# Fitting a helical minibinder to a peptidase M15C domain

A phenylalanine on a loop of the target, a peptidase M15C domain-containing protein, lay among side chains from both helices of a 65-residue minibinder. From that aromatic ring, the site ran across a cluster of acidic residues to a hydrophobic patch on the target's strands. All structures and outcomes here were computed, and none was tested experimentally.

Target sequence: MSLNREQAAFLQHVAELIRKAPEYGLLLTAGELYRTPEQQALHIKNGRSKTMNSRHLDRMAVDLNFFEIGPDHSLKLVYDGDGVRRLGAFWESLDPANRWGGNWSSFKDTPHFERGKSPGSPSAVA

Starting binder: SEKEEKLSELIERFQDWLARQADNIEYLIEAFKDNDDFVSIMEGYIEYFRKKSEQFKEELEELLQ

The predicted pose of the binder on its target:
């Protein structure tokens, strides 16, 4: 699958994620969707990152904020809990290439939803 | 070594996470500063930041023991 077709699939799955969230008691707002090469270079210069290899650079990742809605319609910002975990599992159920940061083996990142490289894709080569 | 690779990965993930927080905090403040729930929302973010910092410390300690 070409990169543009993968980006289109990613965006459709983000739409499904957005529609699913209220079923788990969550409202969403977006954090970072796309990071420009200039922004990534600034992070590297400031010692905040060592690489230009981020799924946000490819428009293949999104960071989300999650709000629980109380009985009085009040909002509470959360980044963990049953609703968030269910949403992460739902994301990964949509496609084998979808990865939720909350399931990373190291330094879990619950706001982060991405589409990784499909099996058999060419390696990133110099 | 495998340990050095895991340590490098952990540090890169933490640094990348930190870089994303400045923009998100700015967004949350601007979007919700006039919302009645603003203090509660920022408390949720502060608790999140604290938990992430603690997770990083715990994972570092595990790798370096």
């Amino acid at each position: 699958m070409s990169l543009n077709r993968e980006q289109a699939a990613f965006l459709q799955h983000v739409a499904e994620l957005i529609r699913k969230a209220p079923e788990y008691g969550l409202l969403l707002t977006a954090g970072e969707l796309y990071r420009t090469p200039e922004q990534q270079a600034l992070h590297i210069k400031n010692g905040r990152s060592k690489t230009m290899n981020s799924r946000h650079l490819d428009r293949m990742a999104v960071d989300l904020n999650f709000f629980e809605i109380g009985p009085d319609h009040s909002l509470k910002l959360v980044y963990d809990g049953d609703g968030v975990r269910r949403l992460g599992a739902f994301w990964e159920s949509l496609d084998p290439a979808n990865r939720w940061g909350g399931n990373w083996s190291s330094f879990k990142d619950t706001p982060h939803f991405e589409r990784g490289k499909s099996p058999g894709s060419p390696s990133a080569v110099a | 070594s495998e340990k050095e690779e895991k340590l490098s990965e952990l540090i890169e993930r933490f640094q990348d996470w930190l870089a994303r927080q400045a923009d998100n905090i700015e967004y949350l403040i601007e979007a919700f500063k006039d919302n009645d729930d603003f203090v509660s929302i920022m408390e949720g973010y502060i608790e999140y930041f604290r938990k992430k910092s603690e997770q990083f410390k715990e994972e570092l300690e595990e790798l370096l023991q």

Each step made several substitutions in the working design, meaning the best binder so far.

## The aromatic loop and the acidic cluster

Step 1 changed the binder's phenylalanine 14 to lysine, aspartate 37 to glutamate and glutamate 59 to aspartate. On the target, Phe14 had touched Phe107, Asp37 had contacted Ser74 and Leu75, and Glu59 had hydrogen-bonded to Ser106 and the Phe107 backbone. The variant was a far poorer predicted binder and could not be placed reliably. A charge beside the ring or the altered reach of either acid could have been responsible.

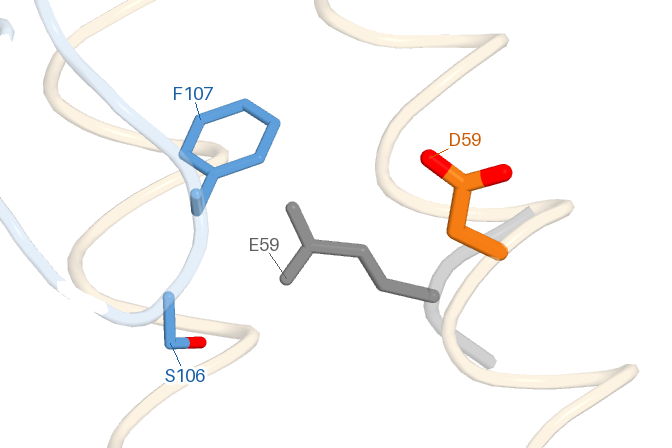
Glutamate 59 to aspartate, overlaid on the earlier pose, with the old side chain gray, the new one orange and target Ser106 and Phe107 blue. The close-ups each come from a single predicted structure, whose polar contacts are dashed; the discussion ignores those that don't recur across predictions.

Step 2 changed tyrosine 48 to arginine and glutamine 55 to methionine. The tyrosine had rested on target Tyr79 and Pro111, the glutamine on target Phe107. The calculation disfavored the pair. Met55 touched target Phe107 and Lys108, while Arg48 kept Tyr79 but lost Pro111, suggesting that a ring fitted this surface better than a flexible, charged chain.

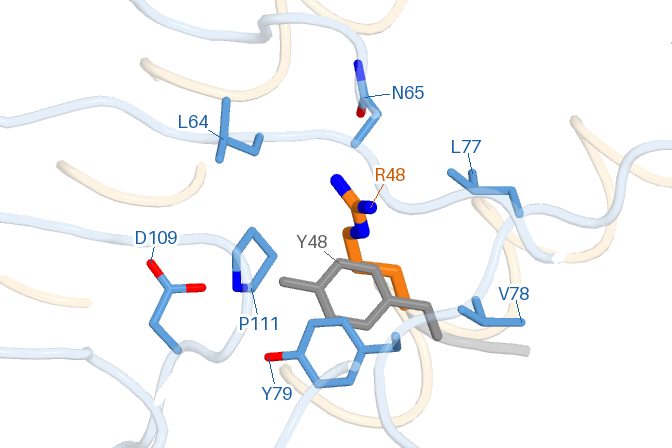
Tyrosine 48 to arginine, near target Tyr79 and Pro111.

In step 3, arginine 20 went to valine and tyrosine 48 to methionine. Arg20 had formed salt bridges with target Asp63 and Asp109, and Tyr48 had lain against target Tyr79 and Pro111. This design scored far below the working design. Val20 merely touched Asp63, and Met48 lost Pro111. Leaving the acidic cluster without its positive partner was probably a major cost.

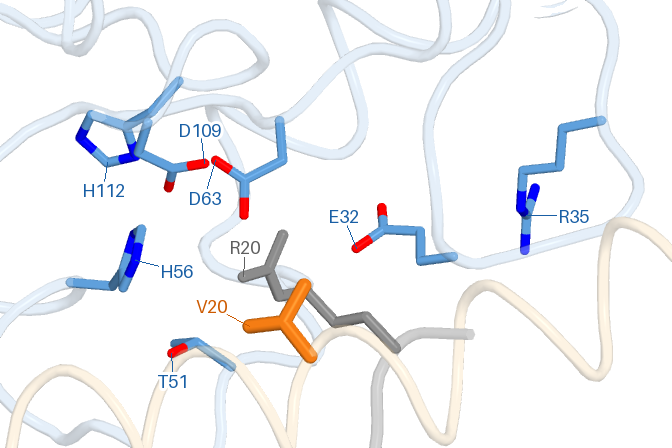
Arginine 20 to valine, facing target Glu32, Asp63 and Asp109.

Step 4 combined tryptophan 17 to lysine, arginine 20 to aspartate and tyrosine 27 to asparagine. The old residues had contacted the target's Phe107, acidic cluster and Thr29, respectively. The variant was predicted to bind more weakly. Asp20 faced like charges on target Glu32 and Asp63, but Lys17 took over the salt bridges to target Asp63 and Asp109. That replacement charge may explain why the setback was smaller than in step 3.

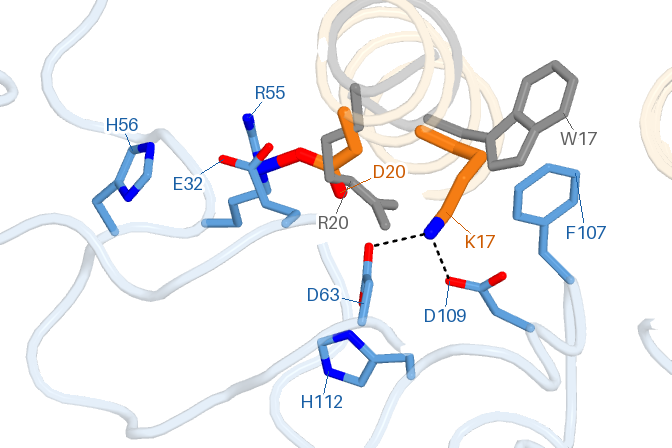
Arginine 20 to aspartate and tryptophan 17 to lysine, with target Asp63, Phe107 and Asp109.

Step 5 changed alanine 19 to aspartate, tyrosine 27 to asparagine and glycine 44 to serine. Ala19 had touched target His43 and Arg48, Tyr27 had hydrogen-bonded to target Thr29, and Gly44 had grazed target Leu77. The calculation favored this combination, and it became the working design.

Asn27 hydrogen-bonded to the backbone of target Gly31, Ser44 settled against target Leu77, and Asp19 made only glancing contacts. The binder's Asn24 also switched its hydrogen bonding from target Asn65 and Tyr79 to Asp63. The new bonds and closer packing may have helped, though no substitution could be credited alone.

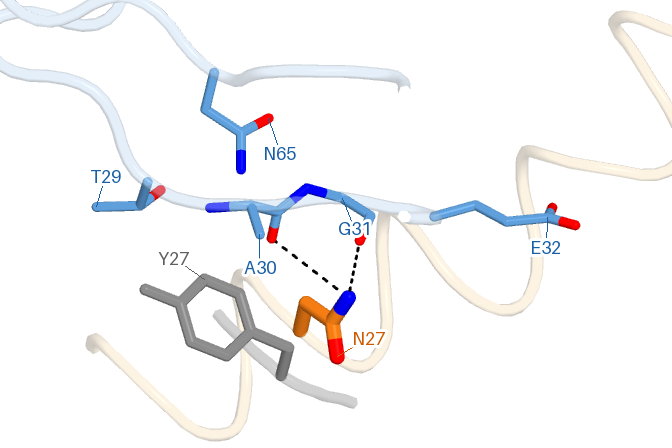
Tyrosine 27 to asparagine, beside target Thr29 and Gly31.

## The hydrophobic patch and the loop backbone

Step 6 changed phenylalanine 32 to glutamine and glutamate 59 to leucine. Phe32 had covered target Thr29, Phe67 and Leu75, while Glu59 had contacted target Ser106 and the Phe107 backbone. The result was a much poorer predicted binder with no dependable placement. Both swaps plausibly mismatched their surroundings: glutamine brought a polar group to a greasy patch, and leucine's side chain could not hydrogen-bond.

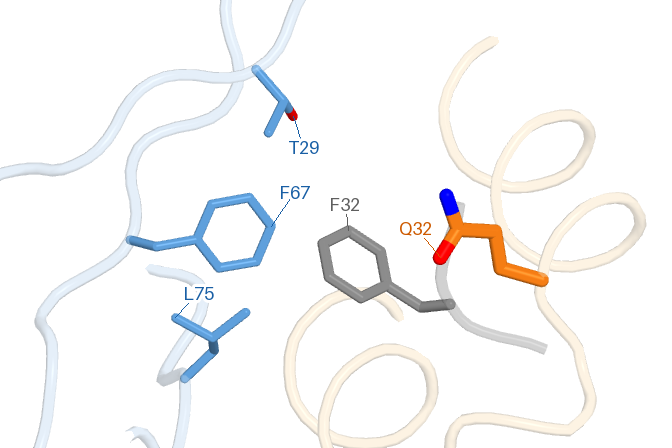
Phenylalanine 32 to glutamine, overlaid on the earlier pose near target Thr29, Phe67 and Leu75.

Step 7 took arginine 13 to glutamate and lysine 52 to asparagine. Arg13 had lain against target Trp104 and Phe107 and hydrogen-bonded to Ser106. Lys52 had touched target Phe107 and bonded to the Lys108 backbone. The calculation strongly disfavored the variant and left its position uncertain. The shorter side chains may have failed to enclose the ring, and the charge reversal may have added to the cost.

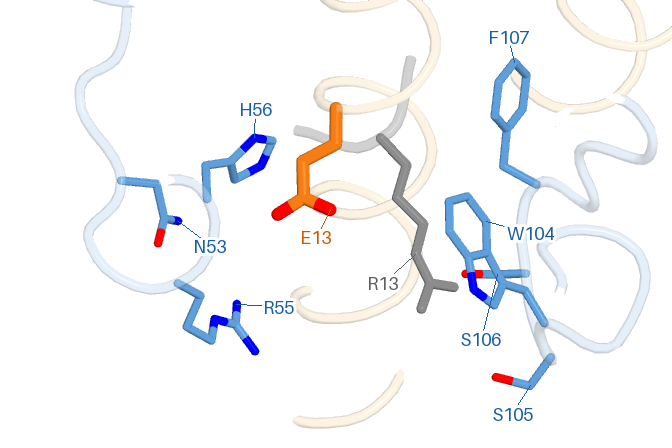
Arginine 13 to glutamate, overlaid on the earlier pose by target Trp104, Ser106 and Phe107.

In step 8, the substitutions were phenylalanine 32 to leucine and aspartate 37 to phenylalanine. Phe32 had sat on the hydrophobic patch, and Asp37 had touched target Ser74 and hydrogen-bonded to the Leu75 backbone. The design scored far below the working design, and no trustworthy complex emerged. Hydrophobicity alone was apparently insufficient here, where ring shape or the backbone bond may have mattered.

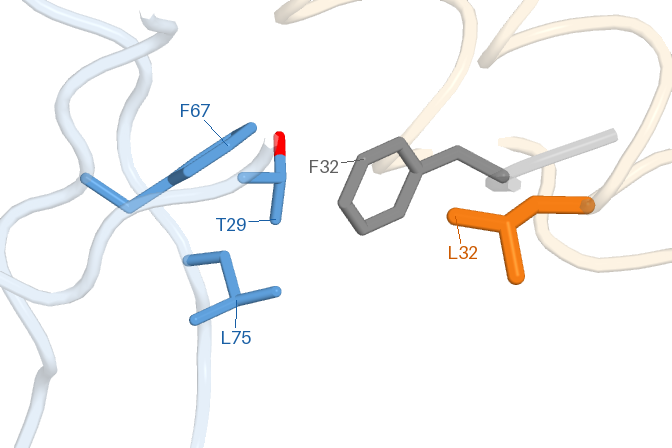
Phenylalanine 32 to leucine, overlaid on the earlier pose beside target Phe67 and Leu75.

Step 9 changed glutamate 9 to lysine, arginine 20 to glutamine and phenylalanine 32 to proline. Glu9 had lacked a steady partner, whereas Arg20 had engaged the acidic cluster and Phe32 the hydrophobic patch. Predicted binding was far weaker, with no clear arrangement on the target. Glutamine could not form salt bridges, and proline both removed a ring and risked distorting the helix, so either might have been enough.

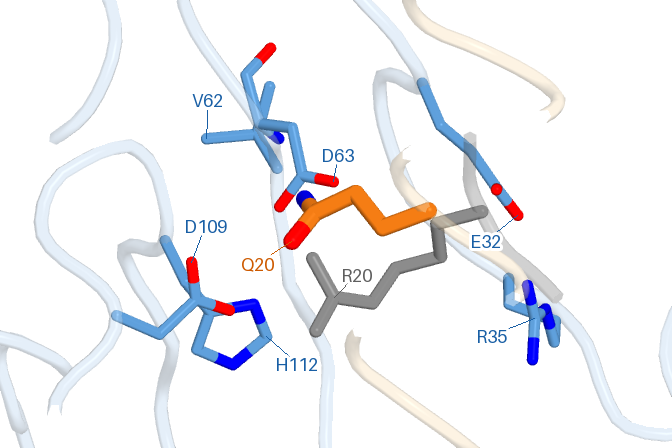
Arginine 20 to glutamine, overlaid on the earlier pose among target Asp63, Asp109 and His112.

Step 10 paired arginine 13 to methionine with glutamate 59 to alanine. Both old residues had hydrogen-bonded to the target's loop, at Ser106 and Phe107 respectively. This was a far poorer predicted binder, and its placement was unreliable. Neither new side chain could replace those bonds, which suggested that the loop needed polar partners as well as packing.

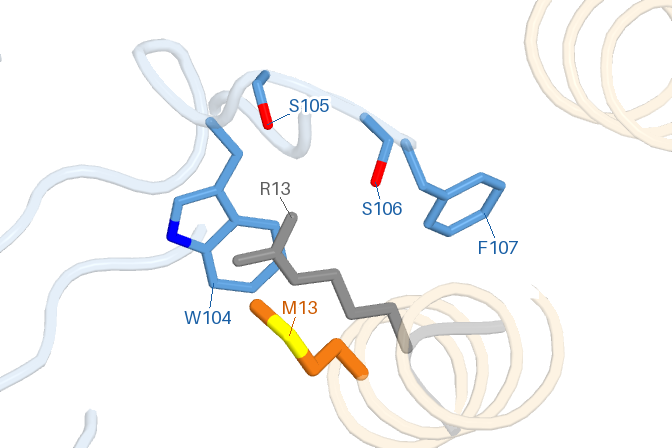
Arginine 13 to methionine, overlaid on the earlier pose near target Trp104, Ser106 and Phe107.

## The middle of the site and its rim

Step 11 changed alanine 22 to tryptophan and leucine 28 to arginine. Ala22 had brushed target Arg48, and Leu28 had nestled against target Asn65 and Leu77. The pair was heavily disfavored by the calculation. Trp22 gained packing against Arg48, but Arg28 lost Leu77, and the binder's Asn24 and Asn27 lost their bonds to target Asp63 and Gly31. A long, charged residue in leucine's place may have disturbed its neighbors' fit.

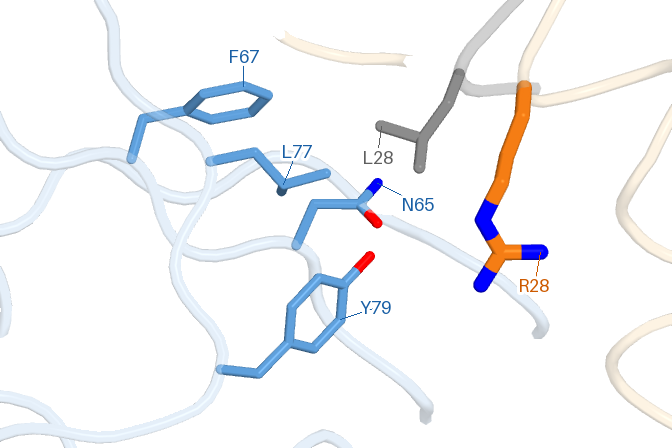
Leucine 28 to arginine, near target Asn65, Phe67 and Leu77.

Step 12 took arginine 20 to methionine and alanine 22 to leucine. Arg20 had bridged target Asp63 and Asp109, while Ala22 had only skimmed target Arg48. The variant scored far below the working design and found no convincing position. Methionine offered length without charge, again pointing to the salt bridges, although the leucine could also have contributed.

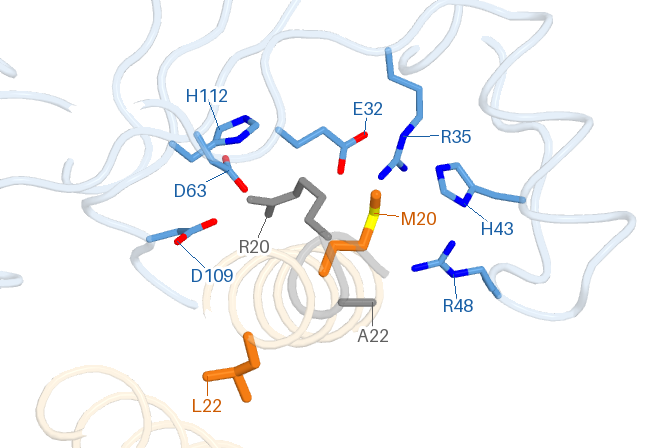
Arginine 20 to methionine and alanine 22 to leucine, overlaid on the earlier pose with target Arg48, Asp63 and Asp109.

In step 13, aspartate 19 went to glycine and glutamine 55 to serine. Asp19 had lightly touched target Arg35, Arg48 and Ser49, and Gln55 had leaned on target Phe107. The variant scored about level with the working design, which was retained. Gly19 grazed only Arg35, and Ser55 had no lasting contact, so neither original side chain seemed essential at this stage.

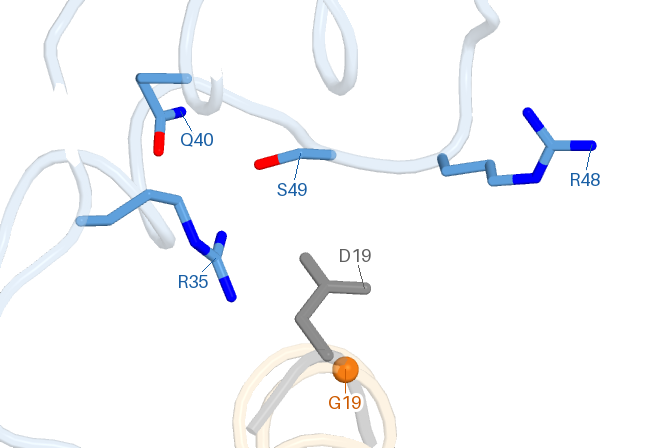
Aspartate 19 to glycine, beside target Arg35, Arg48 and Ser49.

Step 14 changed leucine 28 to arginine and serine 44 to aspartate, replacing residues that had both pressed against target Leu77. The design was predicted to bind far more weakly. Yet Arg28 still touched Leu77 and hydrogen-bonded to target Asn65 and Tyr79, while Asp44 formed a salt bridge with target Lys76. These gains did not explain the result. Burying charges near a leucine may have been costly, and, as in step 11, the binder's Phe32 lost contact with target Leu75.

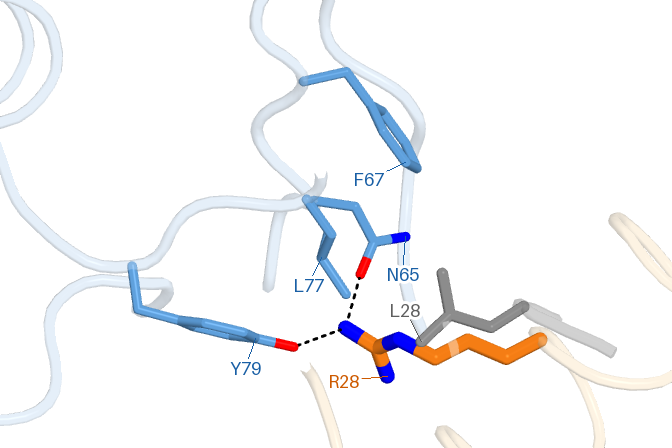
Leucine 28 to arginine, among target Asn65, Leu77 and Tyr79.

## Around the target's Phe107

Step 15 changed arginine 13 to serine and phenylalanine 56 to isoleucine. Both had touched target Phe107, with the arginine also reaching Trp104 and Ser106. The calculation strongly disfavored the variant. Neither replacement held a steady contact, and the binder shifted on the target, probably because the smaller side chains no longer reached the loop.

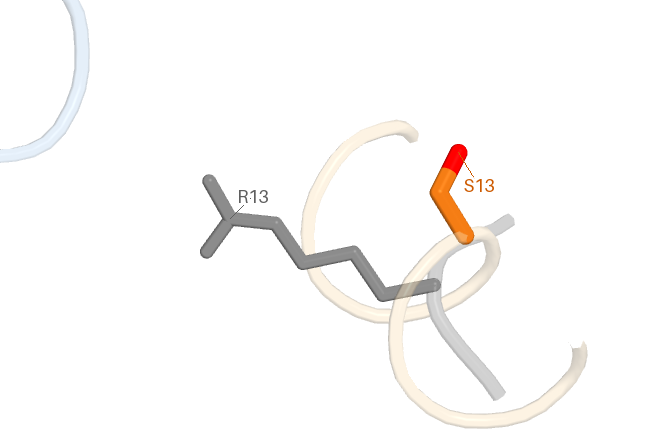
Arginine 13 to serine, with the old binder overlaid on the new pose.

Step 16 combined glutamate 9 to aspartate with lysine 52 to glutamine. Glu9 had made no consistent contact, and Lys52 had touched target Phe107 and bonded to the Lys108 backbone. This was a better predicted binder, and both substitutions were carried forward.

Gln52 preserved the lysine's contacts, while Asp9 remained unpartnered. The binder's Gln55 gained a bond to the target Lys108 backbone, and its Leu10 left target Phe107. Glutamine may have removed a positive charge near Lys108 while keeping more reach than the asparagine of step 7, though its effect was not isolated.

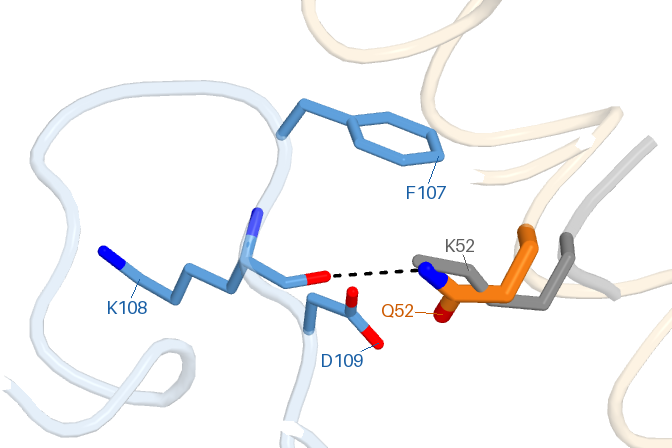
Lysine 52 to glutamine, beside target Phe107, Lys108 and Asp109.

Step 17 changed arginine 13 to lysine and glutamate 26 to glutamine. Arg13 had lain against target Trp104 and Phe107 and bonded to the Ser106 backbone, and Glu26 had formed a salt bridge with target Arg48. The variant scored above the working design and replaced it.

Lys13 kept the aromatic packing without the backbone bond, Gln26 had no steady partner, and the binder's Asp9 now hydrogen-bonded to target Ser106. A long, positive side chain seemed to suit the rings, as it often does, but the contacts did not fully account for the gain.

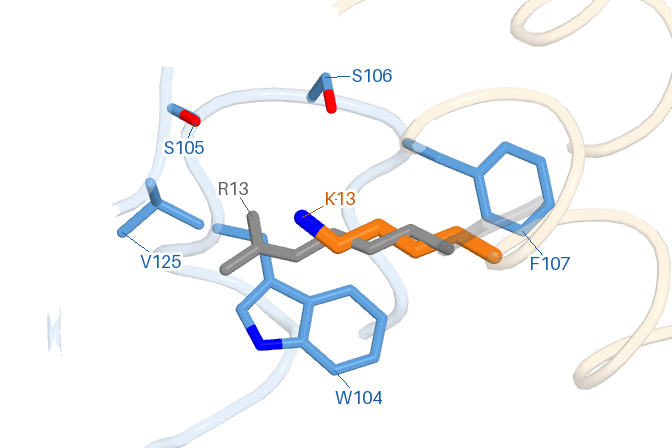
Arginine 13 to lysine, near target Trp104, Ser106 and Phe107.

In step 18, asparagine 35 went to glutamine and glutamate 59 to asparagine. Asn35, in the binder's connecting loop, had grazed target Leu75. Glu59 had touched target Ser106 and bonded to the Phe107 backbone. The calculation disfavored the pair. Gln35 made no lasting contact, and Asn59 bonded to the Ser106 backbone instead. Glutamate's length and charge may have suited the original bond, consistent with the other replacements tried there.

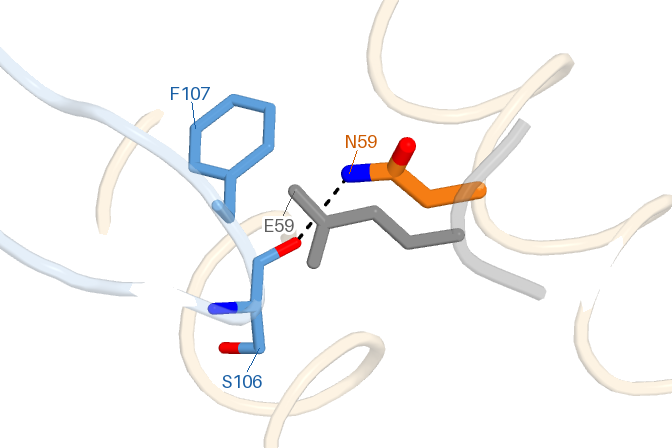
Glutamate 59 to asparagine, beside target Ser106 and Phe107.

Step 19 changed lysine 13 to glutamate and glutamine 55 to lysine. Lys13 had rested on target Trp104 and Phe107, and Gln55 had contacted target Phe107 and the Lys108 backbone. The variant was predicted to bind much more weakly. Glu13 left the rings and bonded to target Ser106, the binder's Asp9 lost its bond to that serine, and Lys55 had no stable contact. Since step 13 had tolerated lost contact at position 55, the charge reversal at position 13 was the likelier cause.

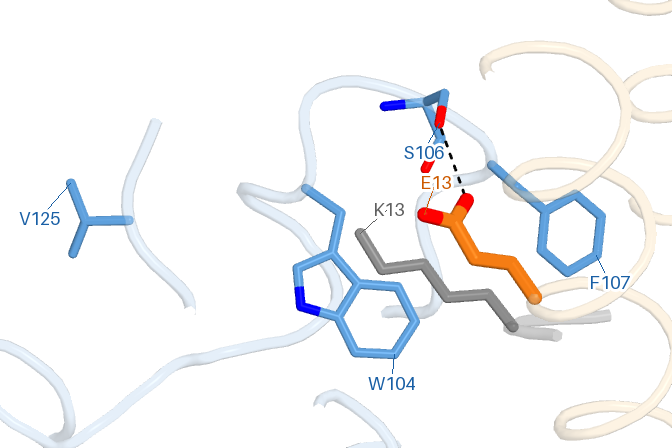
Lysine 13 to glutamate, with target Trp104, Ser106 and Phe107.

## The whole interface

The best design came from step 17 and scored far above the starting binder. It carried glutamate 9 to aspartate, arginine 13 to lysine, alanine 19 to aspartate, glutamate 26 to glutamine, tyrosine 27 to asparagine, glycine 44 to serine and lysine 52 to glutamine.

Final binder: SEKEEKLSDLIEKFQDWLDRQADNIQNLIEAFKDNDDFVSIMESYIEYFRKQSEQFKEELEELLQ

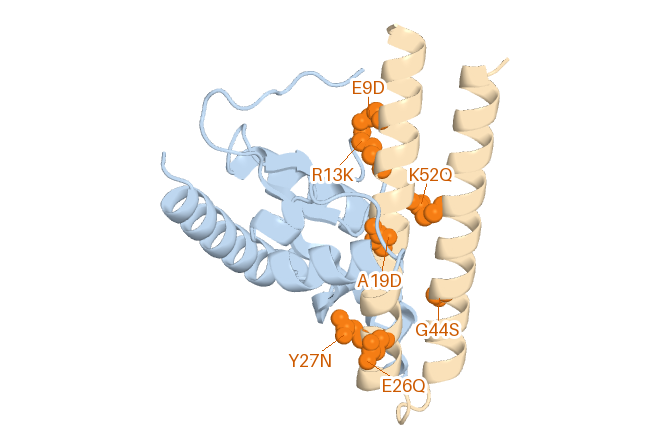
The final complex, with the target pale blue, the binder pale orange and side chains that differ from the start as orange spheres.

Because substitutions always came in groups, the preferences of single positions remained inferences. Around target Phe107, the predictions favored a long, positive side chain at binder position 13, in a design that retained aromatic Phe14, Trp17 and Phe56. They also favored polar residues long enough to reach the loop backbone, namely the binder's Gln52 and Glu59.

At the acidic cluster, the predictions favored the binder's Arg20 bridging target Asp63 and Asp109, with asparagines at binder positions 24 and 27 bonding to nearby strands. On the patch formed by target Phe67, Leu75 and Leu77, they favored the binder's hydrophobic Leu28 and Phe32, edged by short, polar Asp37 and Ser44. A tyrosine at binder position 48 suited target Tyr79 and Pro111.

The changes to avoid, according to the predictions, were removing the positive charge at binder positions 13 or 20, adding charge beside target Leu77, and giving up the rings at binder positions 32 and 48.